Antibody edits against a Bacteroidota carboxypeptidase regulatory-like domain-containing protein

The starting design is an antibody Fv that sits across strands and loops of its target, a carboxypeptidase regulatory-like domain-containing protein from Bacteroidota.

Target: MRKLILLITLISLLGTVQAQKQGIQGQVFWVSGDQMPILIPEKAITPQQGIVREVYIYNAATLKDATQQDGFFSEIQTTLVAKVLSSADGSFKVKLPEGKYSVFVKEDKGLFANLYDGNGCINCITVKPRKYSWITLAVDYQAAY

Starting design: VH: QVQLQESGPGLVKPSETLSLTCTVSGFLVIGIQWHWVRQAPGKGLEWLGVIYQGGDTNYNTPFTSRLTISVDTSKNQFSLKLSSVTAADTAVYYCARHREQYLDHWGQGTLVTVSS VL: EIVLTQSPDFQSVTPKEKVTITCRASQSDIYYLHWYQQKPDQSPKLLIKHNSNLLSGIPSRFSGSGSGTDFTLTINSLEAEDAATYYCQQYKNDIWTFGQGTKLEIK

Modelled complex:
């Protein structure tokens, strides 16, 4: 009886931990100005050219919520909810509540973001229940396309 | 260098489904946003839709019931399916890369003719 | 829905002339206007982003200006390779909108 109650309590705690297994994950890549790397499809997904950068995560911010110059943002009016340092391979992972977020890479010129949606939301990603949402952060302001 | 290349059948019969694939090389397909745009012969550019980095889509109003855009991360590709085609769907179809609020890189385009 | 109306639809031009193409937005609250060039039998190429920012590798004879509802693409000394169709574009309210195009031909 007591061991079963303790097991039920542990299962409930594990269920709670599983319900909080949500947030944002991804990788930060540097893209140079000489030529972009040619990515072979079977190699493109995993071990490529990550960099160590601070990743700043705000509640969803639109182009009207921030000051911008050429993809570098400042004075973001929504709340900063997380900062995380990417690993040597560029990977990062952060637990977050369900919601919509804007993701930036800290650079010398400011907070870099290069994808805006049709409502003007900057590098927007939605955190859905019980999963990590993937974002690729291509830091490419010096790339020649 | 980044390259986008459309592929698929050049001829599709009326009422069938037009299916195209964009193969991306020199850049990852995952975690970025991708578009399909078409151009009927002698006409202007017509935006079809976008797939966002999280897998959500947004389609131009005339296409909401017929269009599906999807991503295959294992092949570094994204795809277009347009159902119930008619001769009005004859066009050159382009895939394109989203950057900020513009399209900075385009495929070469592929002509799809809808004819019996 | 935002409509972009270009003017003119077509223009026959002489090399070395200054050419002006306009794009009028039906609403003044767009974020930015962008310009594309499409040469015959080619895909479109981005020329100008954010109203006036010239892309790397685009000749300096091209320039963009405007704000609100009225935008202009200018070619200050037309060259033969500039014979193309030009499109303006904006993105707001989840809808990508292109202008109808302006075709330039060499006389």
């Amino acid at each position: 009886m007591r061991k079963l109650i303790l097991l039920i309590t542990l299962i409930s705690l594990l269920g709670t931990v599983q319900a909080q297994k949500q947030g944002i994950q991804g990788q930060v890549f540097w893209v140079s100005g000489d030529q972009m790397p040619i990515l072979i499809p079977e190699k493109a997904i995993t071990p490529q050219q990550g960099i160590v950068r601070e990743v700043y995560i705000y509640n969803a911010a639109t182009l009207k919520d921030a000051t911008q110059q050429d993809g570098f943002f400042s004075e973001i009016q929504t709340t900063l909810v997380a900062k995380v340092l990417s690993s040597a391979d560029g990977s990062f992972k952060v637990k977050l509540p369900e919601g919509k977020y804007s993701v930036f890479v800290k650079e010398d010129k400011g907070l870099f973001a290069n994808l805006y949606d049709g409502n003007g939301c900057i590098n927007c990603i939605t955190v859905k229940p019980r999963k990590y949402s993937w974002i690729t952060l291509a830091v490419d302001y010096q790339a020649a396309y | 260098q980044v390259q986008l290349q459309e592929s698929g059948p050049g001829l599709v019969k009326p009422s069938e489904t037009l299916s195209l694939t964009c193969t991306v090389s020199g850049f990852l397909v995952i975690g970025i946003q991708w578009h399909w745009v078409r151009q009927a012969p002698g006409k202007g550019l017509e935006w079809l839709g976008v797939i966002y980095q999280g897998g959500d889509t947004n389609y131009n109003t005339p296409f909401t019931s017929r269009l599906t855009i999807s991503v295959d991360t294992s092949k570094n590709q994204f795809s277009l399916k347009l159902s119930s085609v008619t001769a009005a769907d004859t066009a050159v179809y382009y895939c394109a890369r989203h950057r900020e609020q513009y399209l900075d890189h385009w495929g070469q385009g592929t002509l799809v003719t809808v004819s019996s | 829905e935002i409509v972009l109306t270009q003017s003119p639809d077509f223009q026959s031009v002489t090399p070395k002339e200054k050419v002006t193409i306009t794009c009028r937005a039906s609403q003044s609250d767009i974020y930015y206007l962008h310009w594309y060039q499409q040469k015959p039998d080619q895909s479109p190429k981005l020329l100008i982003k954010h109203n006036s920012n010239l892309l790397s590798g685009i000749p300096s004879r091209f320039s963009g200006s405007g704000s609100g509802t009225d935008f202009t693409l200018t070619i200050n000394s037309l060259e033969a390779e500039d014979a193309a169709t030009y499109y303006c574009q904006q993105y707001k309210n989840d809808i990508w909108t292109f202008g109808q195009g302006t075709k330039l031909e060499i006389k």

Numbering is sequential along each chain. Heavy-chain CDR-H1 lies against target Phe29, Thr136 and Ala138, while CDR-H3 follows the target loop from Asn114 to Asp117 and reaches Asp140 and Tyr145. The light chain meets target Asp117 to Gly120 and helical Leu63. All structures and binding changes here come from a computational model, not from measurement.

Light-chain Asp94 hydrogen-bonds to target Asn119 and the Gly118 backbone, close to the like charge of Asp117. Can D94G be regarded as beneficial for engaging the target?

Prediction: No, it is strongly detrimental. The model finds no reliable placement for this design. Losing the hydrogen bonds and loosening the loop probably outweigh any relief of repulsion.

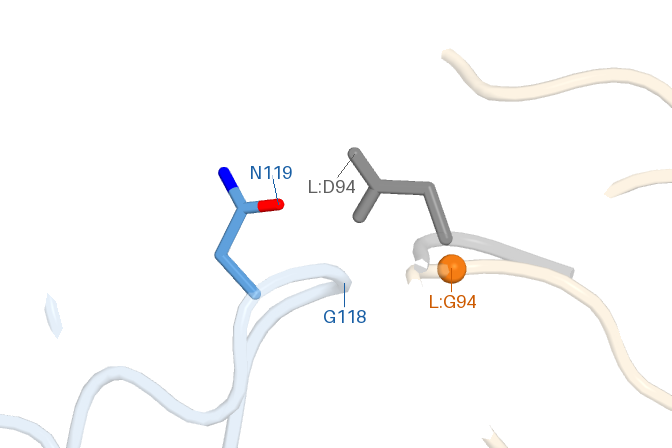
Light-chain D94G is shown with target Gly118 and Asn119, the old residue gray, the new orange and the target blue. Only one of the repeated predictions is pictured each time, with dashes for its possible hydrogen bonds; a bond that most other predictions lack is treated as absent in the text.

Light-chain Asn93 forms a backbone-to-backbone hydrogen bond with target Gly118. Up, down or flat: how does N93E affect binding?

Prediction: Down. The backbone bond survives, so the contacts offer no clear explanation. Another negative charge may be unwelcome near target Asp117.

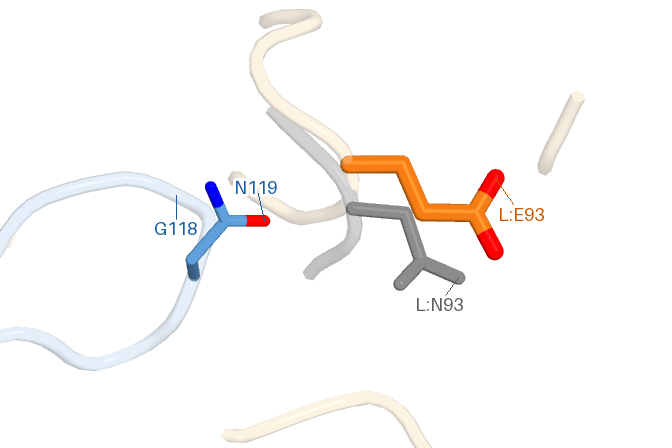
Light-chain N93E is shown with target Gly118 and Asn119.

Heavy-chain Gly54, in CDR-H2, has no lasting target contact. Before G54N goes on an order sheet, does it hurt binding?

Prediction: No, it is essentially neutral. Asparagine also stays clear of the target, and contacts gained and lost elsewhere apparently balance. The start remains the baseline.

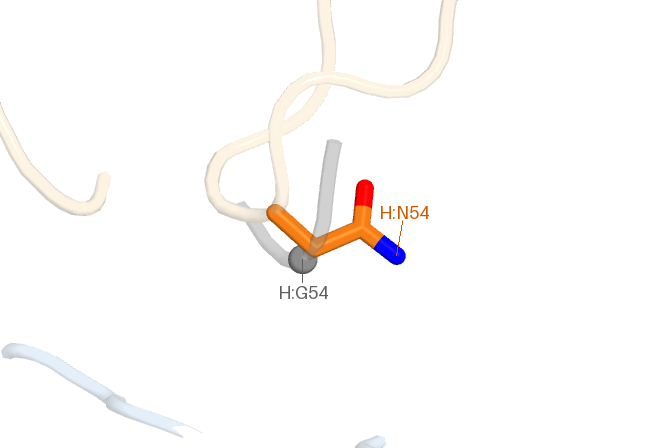
Heavy-chain G54N is shown, with no target residue near enough to draw.

Heavy-chain Gly31, in CDR-H1, only grazes target Trp134 and Thr136. Can G31L be considered beneficial?

Prediction: Yes, it is beneficial, and this design becomes the baseline. Leucine rests against target Phe29, Gln48, Thr136 and Ala138, probably covering nonpolar surface that glycine leaves open. The antibody shifts, bringing heavy-chain Ile30 onto target Phe29 and heavy-chain Gln33 onto target Leu115.

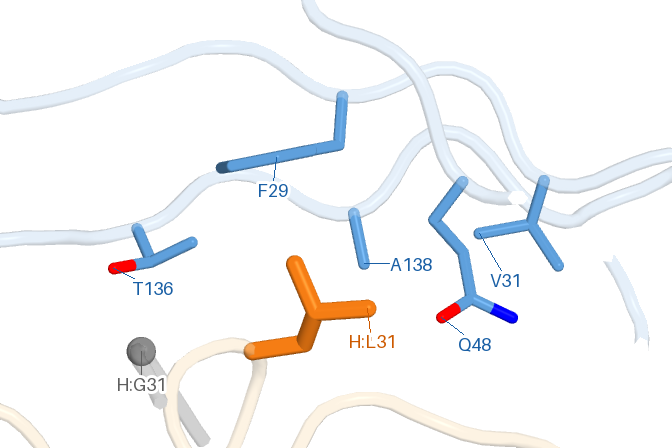
Heavy-chain G31L is shown with target Phe29, Gln48, Thr136 and Ala138, the old binder overlaid on the new pose.

Light-chain Tyr32, in CDR-L1, leans on target Leu63. Does Y32I send binding up, down or leave it flat?

Prediction: Down, sharply. No dependable bound arrangement emerges, so new contacts cannot be read. A branched aliphatic side chain may be a poor substitute for a broad ring here.

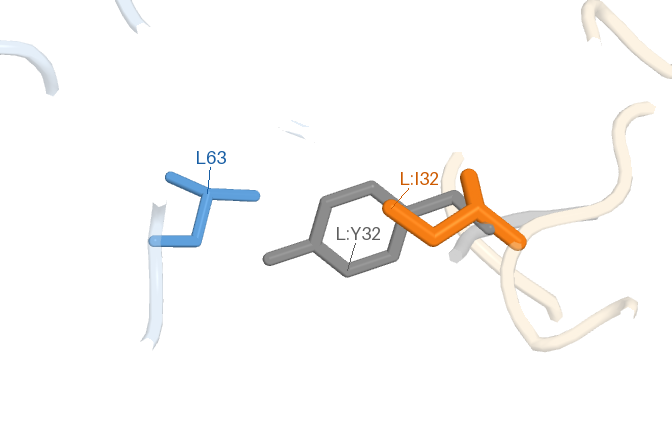
Light-chain Y32I is shown with target Leu63.

Heavy-chain Leu31 contacts target Phe29, Gln48, Thr136 and Ala138. Would ordering L31V mean giving up binding?

Prediction: Yes, binding suffers. Valine keeps target Thr136 and Ala138 but misses Phe29 and Gln48, and heavy-chain contacts with target Leu115 also lapse. Leucine's extra reach seems to matter.

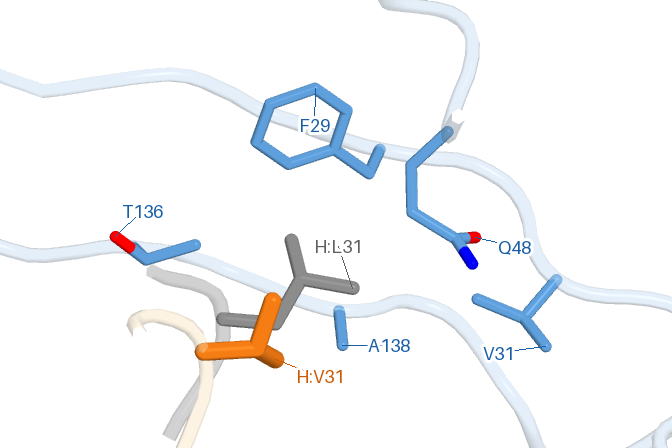
Heavy-chain L31V is shown with target Phe29, Gln48, Thr136 and Ala138.

Heavy-chain Ile30 lies against target Phe29, and its backbone hydrogen-bonds to target Thr136. Can I30N be regarded as beneficial?

Prediction: No, it is inconsequential. Asparagine merely brushes target Thr136, but the antibody resettles and heavy-chain Phe27 gains target Val31, which may compensate. The baseline keeps isoleucine.

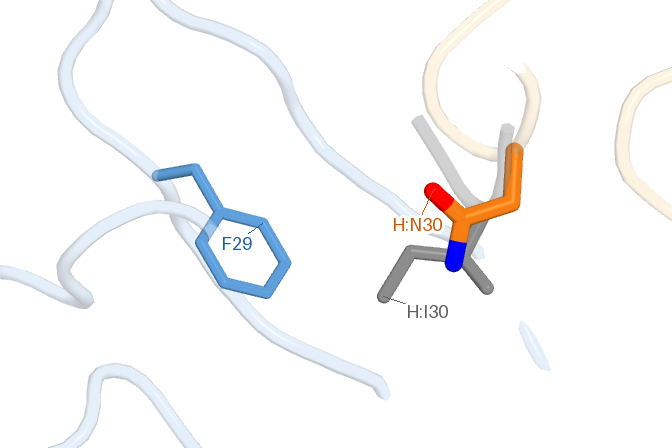
Heavy-chain I30N is shown with target Phe29.

Light-chain His50, in CDR-L2, makes glancing contact with target Tyr116. Up, down or flat: what does H50F do to binding?

Prediction: Down, by a large margin. Phenylalanine presses against target Tyr116, but light-chain Tyr31 loses its hold on target Leu63, Asn119 and Gly120. The local gain appears to cost more nearby.

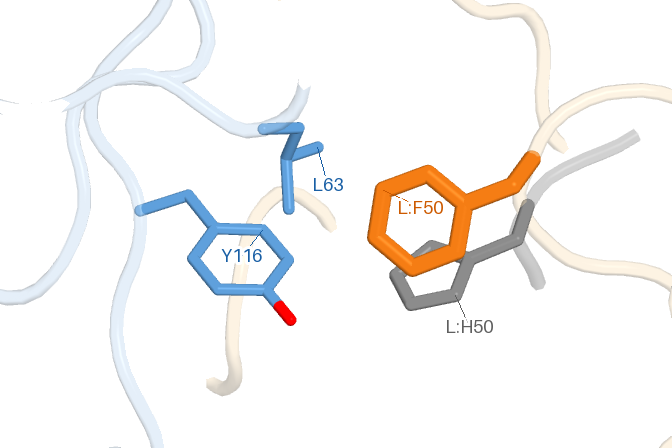
Light-chain H50F is shown with target Leu63 and Tyr116.

Light-chain Tyr91, in CDR-L3, rests on target Asp117 and Gly118. Before Y91W is ordered, does it hurt binding?

Prediction: Yes, binding suffers greatly. Tryptophan adds contact with target Tyr116 and Gly120, but the antibody moves, and heavy-chain Glu100 and Gln101 lose hydrogen bonds to the target backbone at Tyr116 and Asp117. The larger ring probably pries CDR-H3 away.

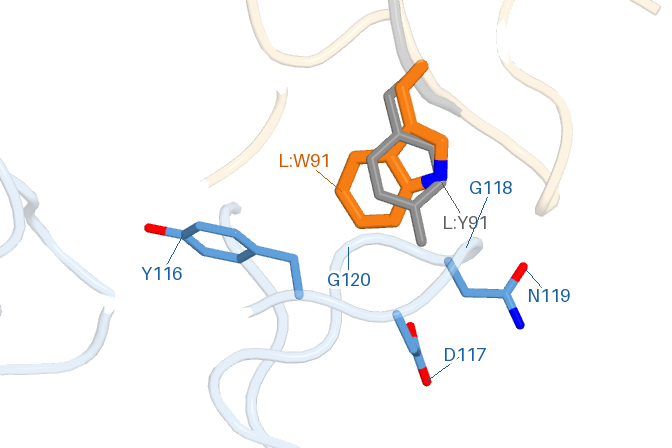
Light-chain Y91W is shown with target Tyr116 through Gly120, the old binder overlaid on the new pose.

The baseline still has light-chain Tyr91 against target Asp117 and Gly118. Can Y91N be counted as beneficial?

Prediction: Yes, it is beneficial, and it joins the baseline. Asparagine only skims those residues, while light-chain Asn93 gains backbone and side-chain hydrogen bonds to target Asn119. Less bulk may let CDR-L3 settle against the target loop.

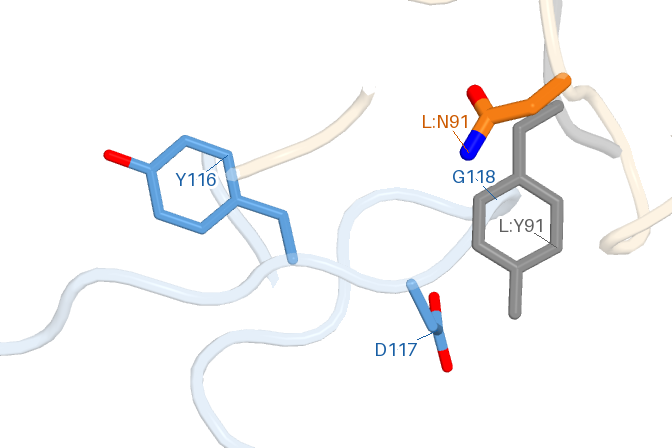
Light-chain Y91N is shown with target Tyr116, Asp117 and Gly118.

Heavy-chain Gly26 hydrogen-bonds through its backbone to target Gln48, heavy-chain Ile32 touches target Leu115, and heavy-chain Gly54 has no consistent partner. With G26T, I32A and G54N together, is binding up, down or flat?

Prediction: Up, and all three enter the baseline. Threonine keeps the backbone bond, alanine lets go of target Leu115, and asparagine grazes target Trp134. Heavy-chain Leu31 regains target Thr136, a contact lost with light-chain Y91N. CDR-H1 may sit better, but no single edit can take the credit.

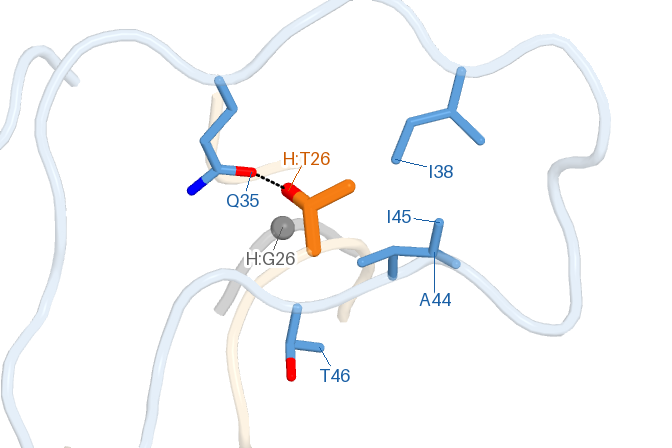
Heavy-chain G26T is shown with target Gln35, Ile38, Ala44, Ile45 and Thr46.

Light-chain Tyr32 still leans on target Leu63. Before Y32F goes on an order sheet, does it hurt binding?

Prediction: No, it is essentially neutral. Phenylalanine keeps the contact. Set beside the isoleucine result, this suggests that the ring matters and the hydroxyl is dispensable. Tyrosine stays in the baseline.

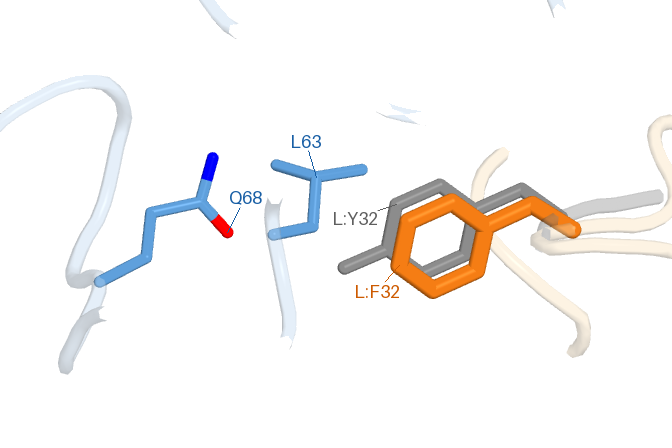
Light-chain Y32F is shown with target Leu63 and Gln68.

Light-chain Tyr31 covers target Leu63, Lys64, Asn119 and Gly120 and hydrogen-bonds to the Asn119 backbone. Can Y31T be regarded as beneficial?

Prediction: No, it is inconsequential, and the baseline stands. Threonine makes only faint contact, but light-chain Lys92 now meets target Asn119, perhaps offsetting the loss. Lost tyrosine contacts may therefore not fully explain the light-chain H50F result.

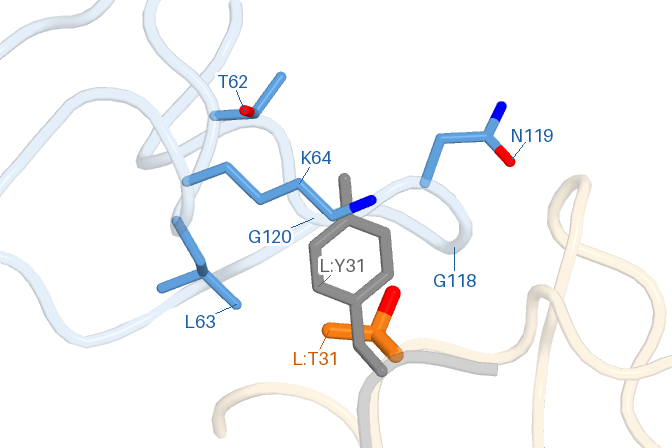
Light-chain Y31T is shown with target Leu63, Lys64, Asn119 and Gly120.

Light-chain Asn91 lightly touches target Tyr116, Asp117 and Gly118. Up, down or flat: how does N91D affect binding?

Prediction: Flat. Aspartate makes the same slight contacts, though light-chain Asn93 loses its backbone bond to target Asn119. Size seems to matter more than charge here. The baseline retains asparagine.

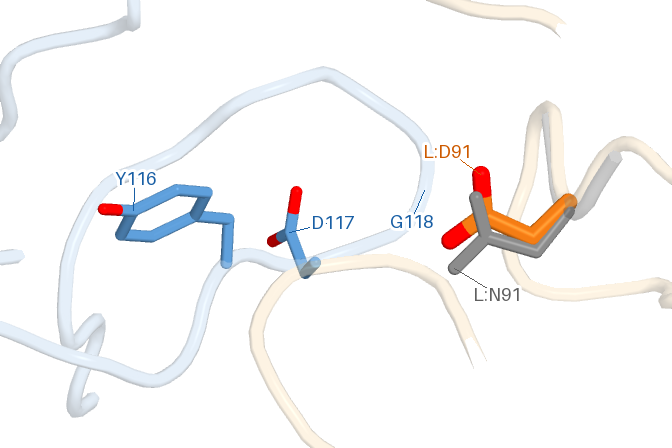
Light-chain N91D is shown with target Tyr116, Asp117 and Gly118.

Heavy-chain Arg99 forms a salt bridge with target Asp140, heavy-chain Asp104 has no stable target contact, and light-chain Asn91 skims target Tyr116 to Gly118. Ordered together, would R99S, D104E and N91M hurt binding?

Prediction: Yes, binding suffers. Serine just reaches target Asn114, glutamate brushes target Tyr145, and methionine lies against target Asp117 and Gly118. Heavy-chain Arg97 takes over the salt bridge, while light-chain Asn93 loses its backbone bond to target Asn119. The missing arginine or the bulkier methionine could be responsible, but neither is tested alone.

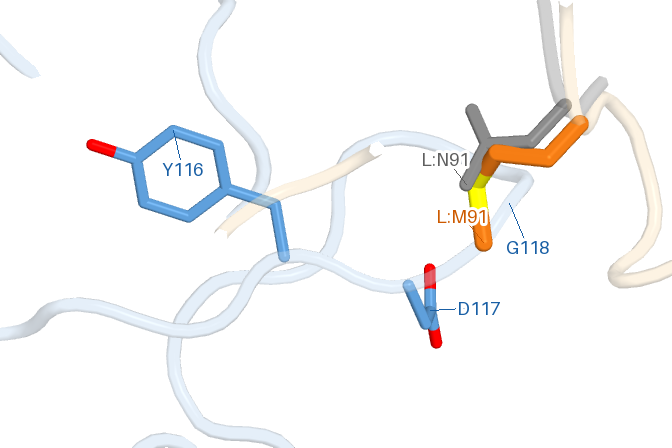
Light-chain N91M is shown with target Tyr116, Asp117 and Gly118.

Heavy-chain Gln33, in CDR-H1, sits against target Leu115. Can Q33H be considered beneficial?

Prediction: Yes, it is beneficial, and it is carried forward. Histidine keeps that contact. Heavy-chain His98 gains a hydrogen bond to the target Tyr116 backbone, while heavy-chain Glu100 loses one to that residue. A rigid ring may support the leucine better than flexible glutamine does.

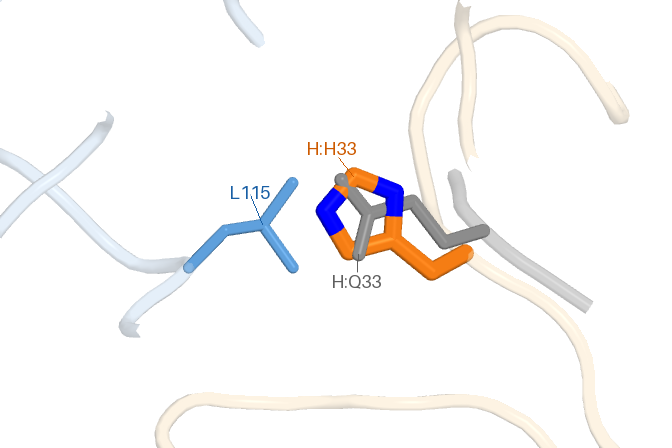
Heavy-chain Q33H is shown with target Leu115.

Heavy-chain Arg97 lies against and hydrogen-bonds to target Tyr145, light-chain Asn91 grazes target Asp117 and Gly118, and light-chain Asn93 hydrogen-bonds to target Asn119. With R97Y, N91R and N93F together, is binding up, down or flat?

Prediction: Down, steeply. The new arginine bonds to the target backbone at Asp117 and Gly118, but tyrosine finds no lasting partner and phenylalanine forfeits the bonds to target Asn119. The antibody shifts, and heavy-chain Glu100 loses its backbone pairing with target Asn114. Lost polar contacts and added bulk may both contribute, though their effects cannot be separated.

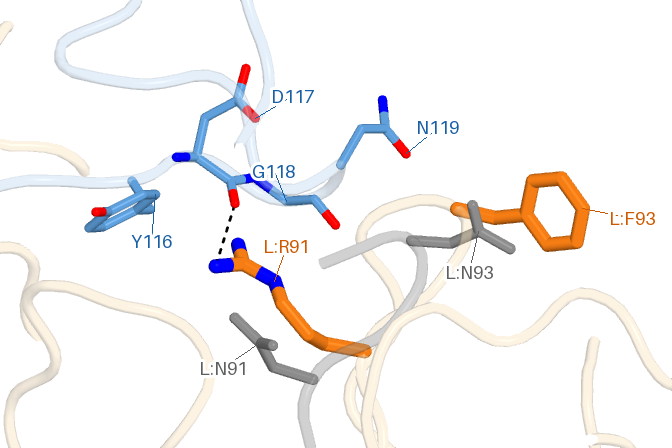
Light-chain N91R and N93F are shown with target Tyr116 through Asn119.

The best design overall carries heavy-chain G26T, G31L, I32A, Q33H and G54N with light-chain Y91N. It is predicted to bind far better than the start, and its interface is modelled with confidence.

Final design: VH: QVQLQESGPGLVKPSETLSLTCTVSTFLVILAHWHWVRQAPGKGLEWLGVIYQNGDTNYNTPFTSRLTISVDTSKNQFSLKLSSVTAADTAVYYCARHREQYLDHWGQGTLVTVSS VL: EIVLTQSPDFQSVTPKEKVTITCRASQSDIYYLHWYQQKPDQSPKLLIKHNSNLLSGIPSRFSGSGSGTDFTLTINSLEAEDAATYYCQQNKNDIWTFGQGTKLEIK

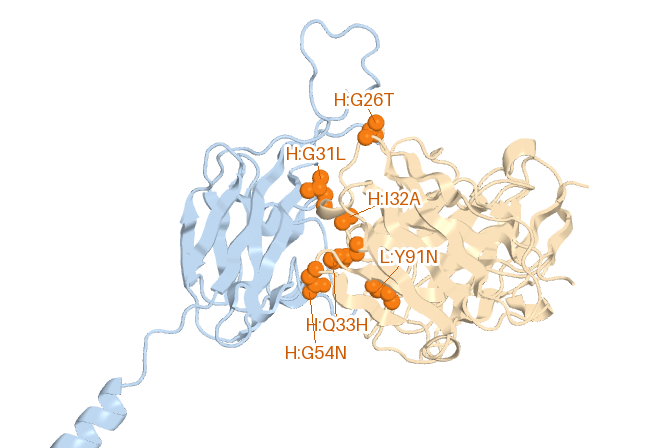
The final complex is shown with the target pale blue, the binder pale orange and side chains that differ from the start as orange spheres.

Against this target, the predictions favor a hydrophobic side chain with leucine's reach at heavy-chain position 31, spanning target Phe29, Gln48, Thr136 and Ala138, and histidine at heavy-chain position 33 against target Leu115. The favored designs keep CDR-H3 bonded to the target backbone from Asn114 to Asp117. They also retain heavy-chain Arg97 and Arg99 for target Tyr145 and Asp140, although neither arginine is tested alone.

On the light chain, the predictions favor an aromatic ring at position 32 against target Leu63, a small polar residue at 91, and Asn93 and Asp94 to hydrogen-bond with target Asn119 and Gly118. Heavy-chain position 30 and light-chain position 31 appear more forgiving. The edits to avoid are those that shorten heavy-chain Leu31 or give the light chain isoleucine at 32, phenylalanine at 50, tryptophan at 91, glutamate at 93 or glycine at 94. Around the target's Asn114 to Gly120 loop, preserving the hydrogen-bond network is expected to serve better than adding bulk.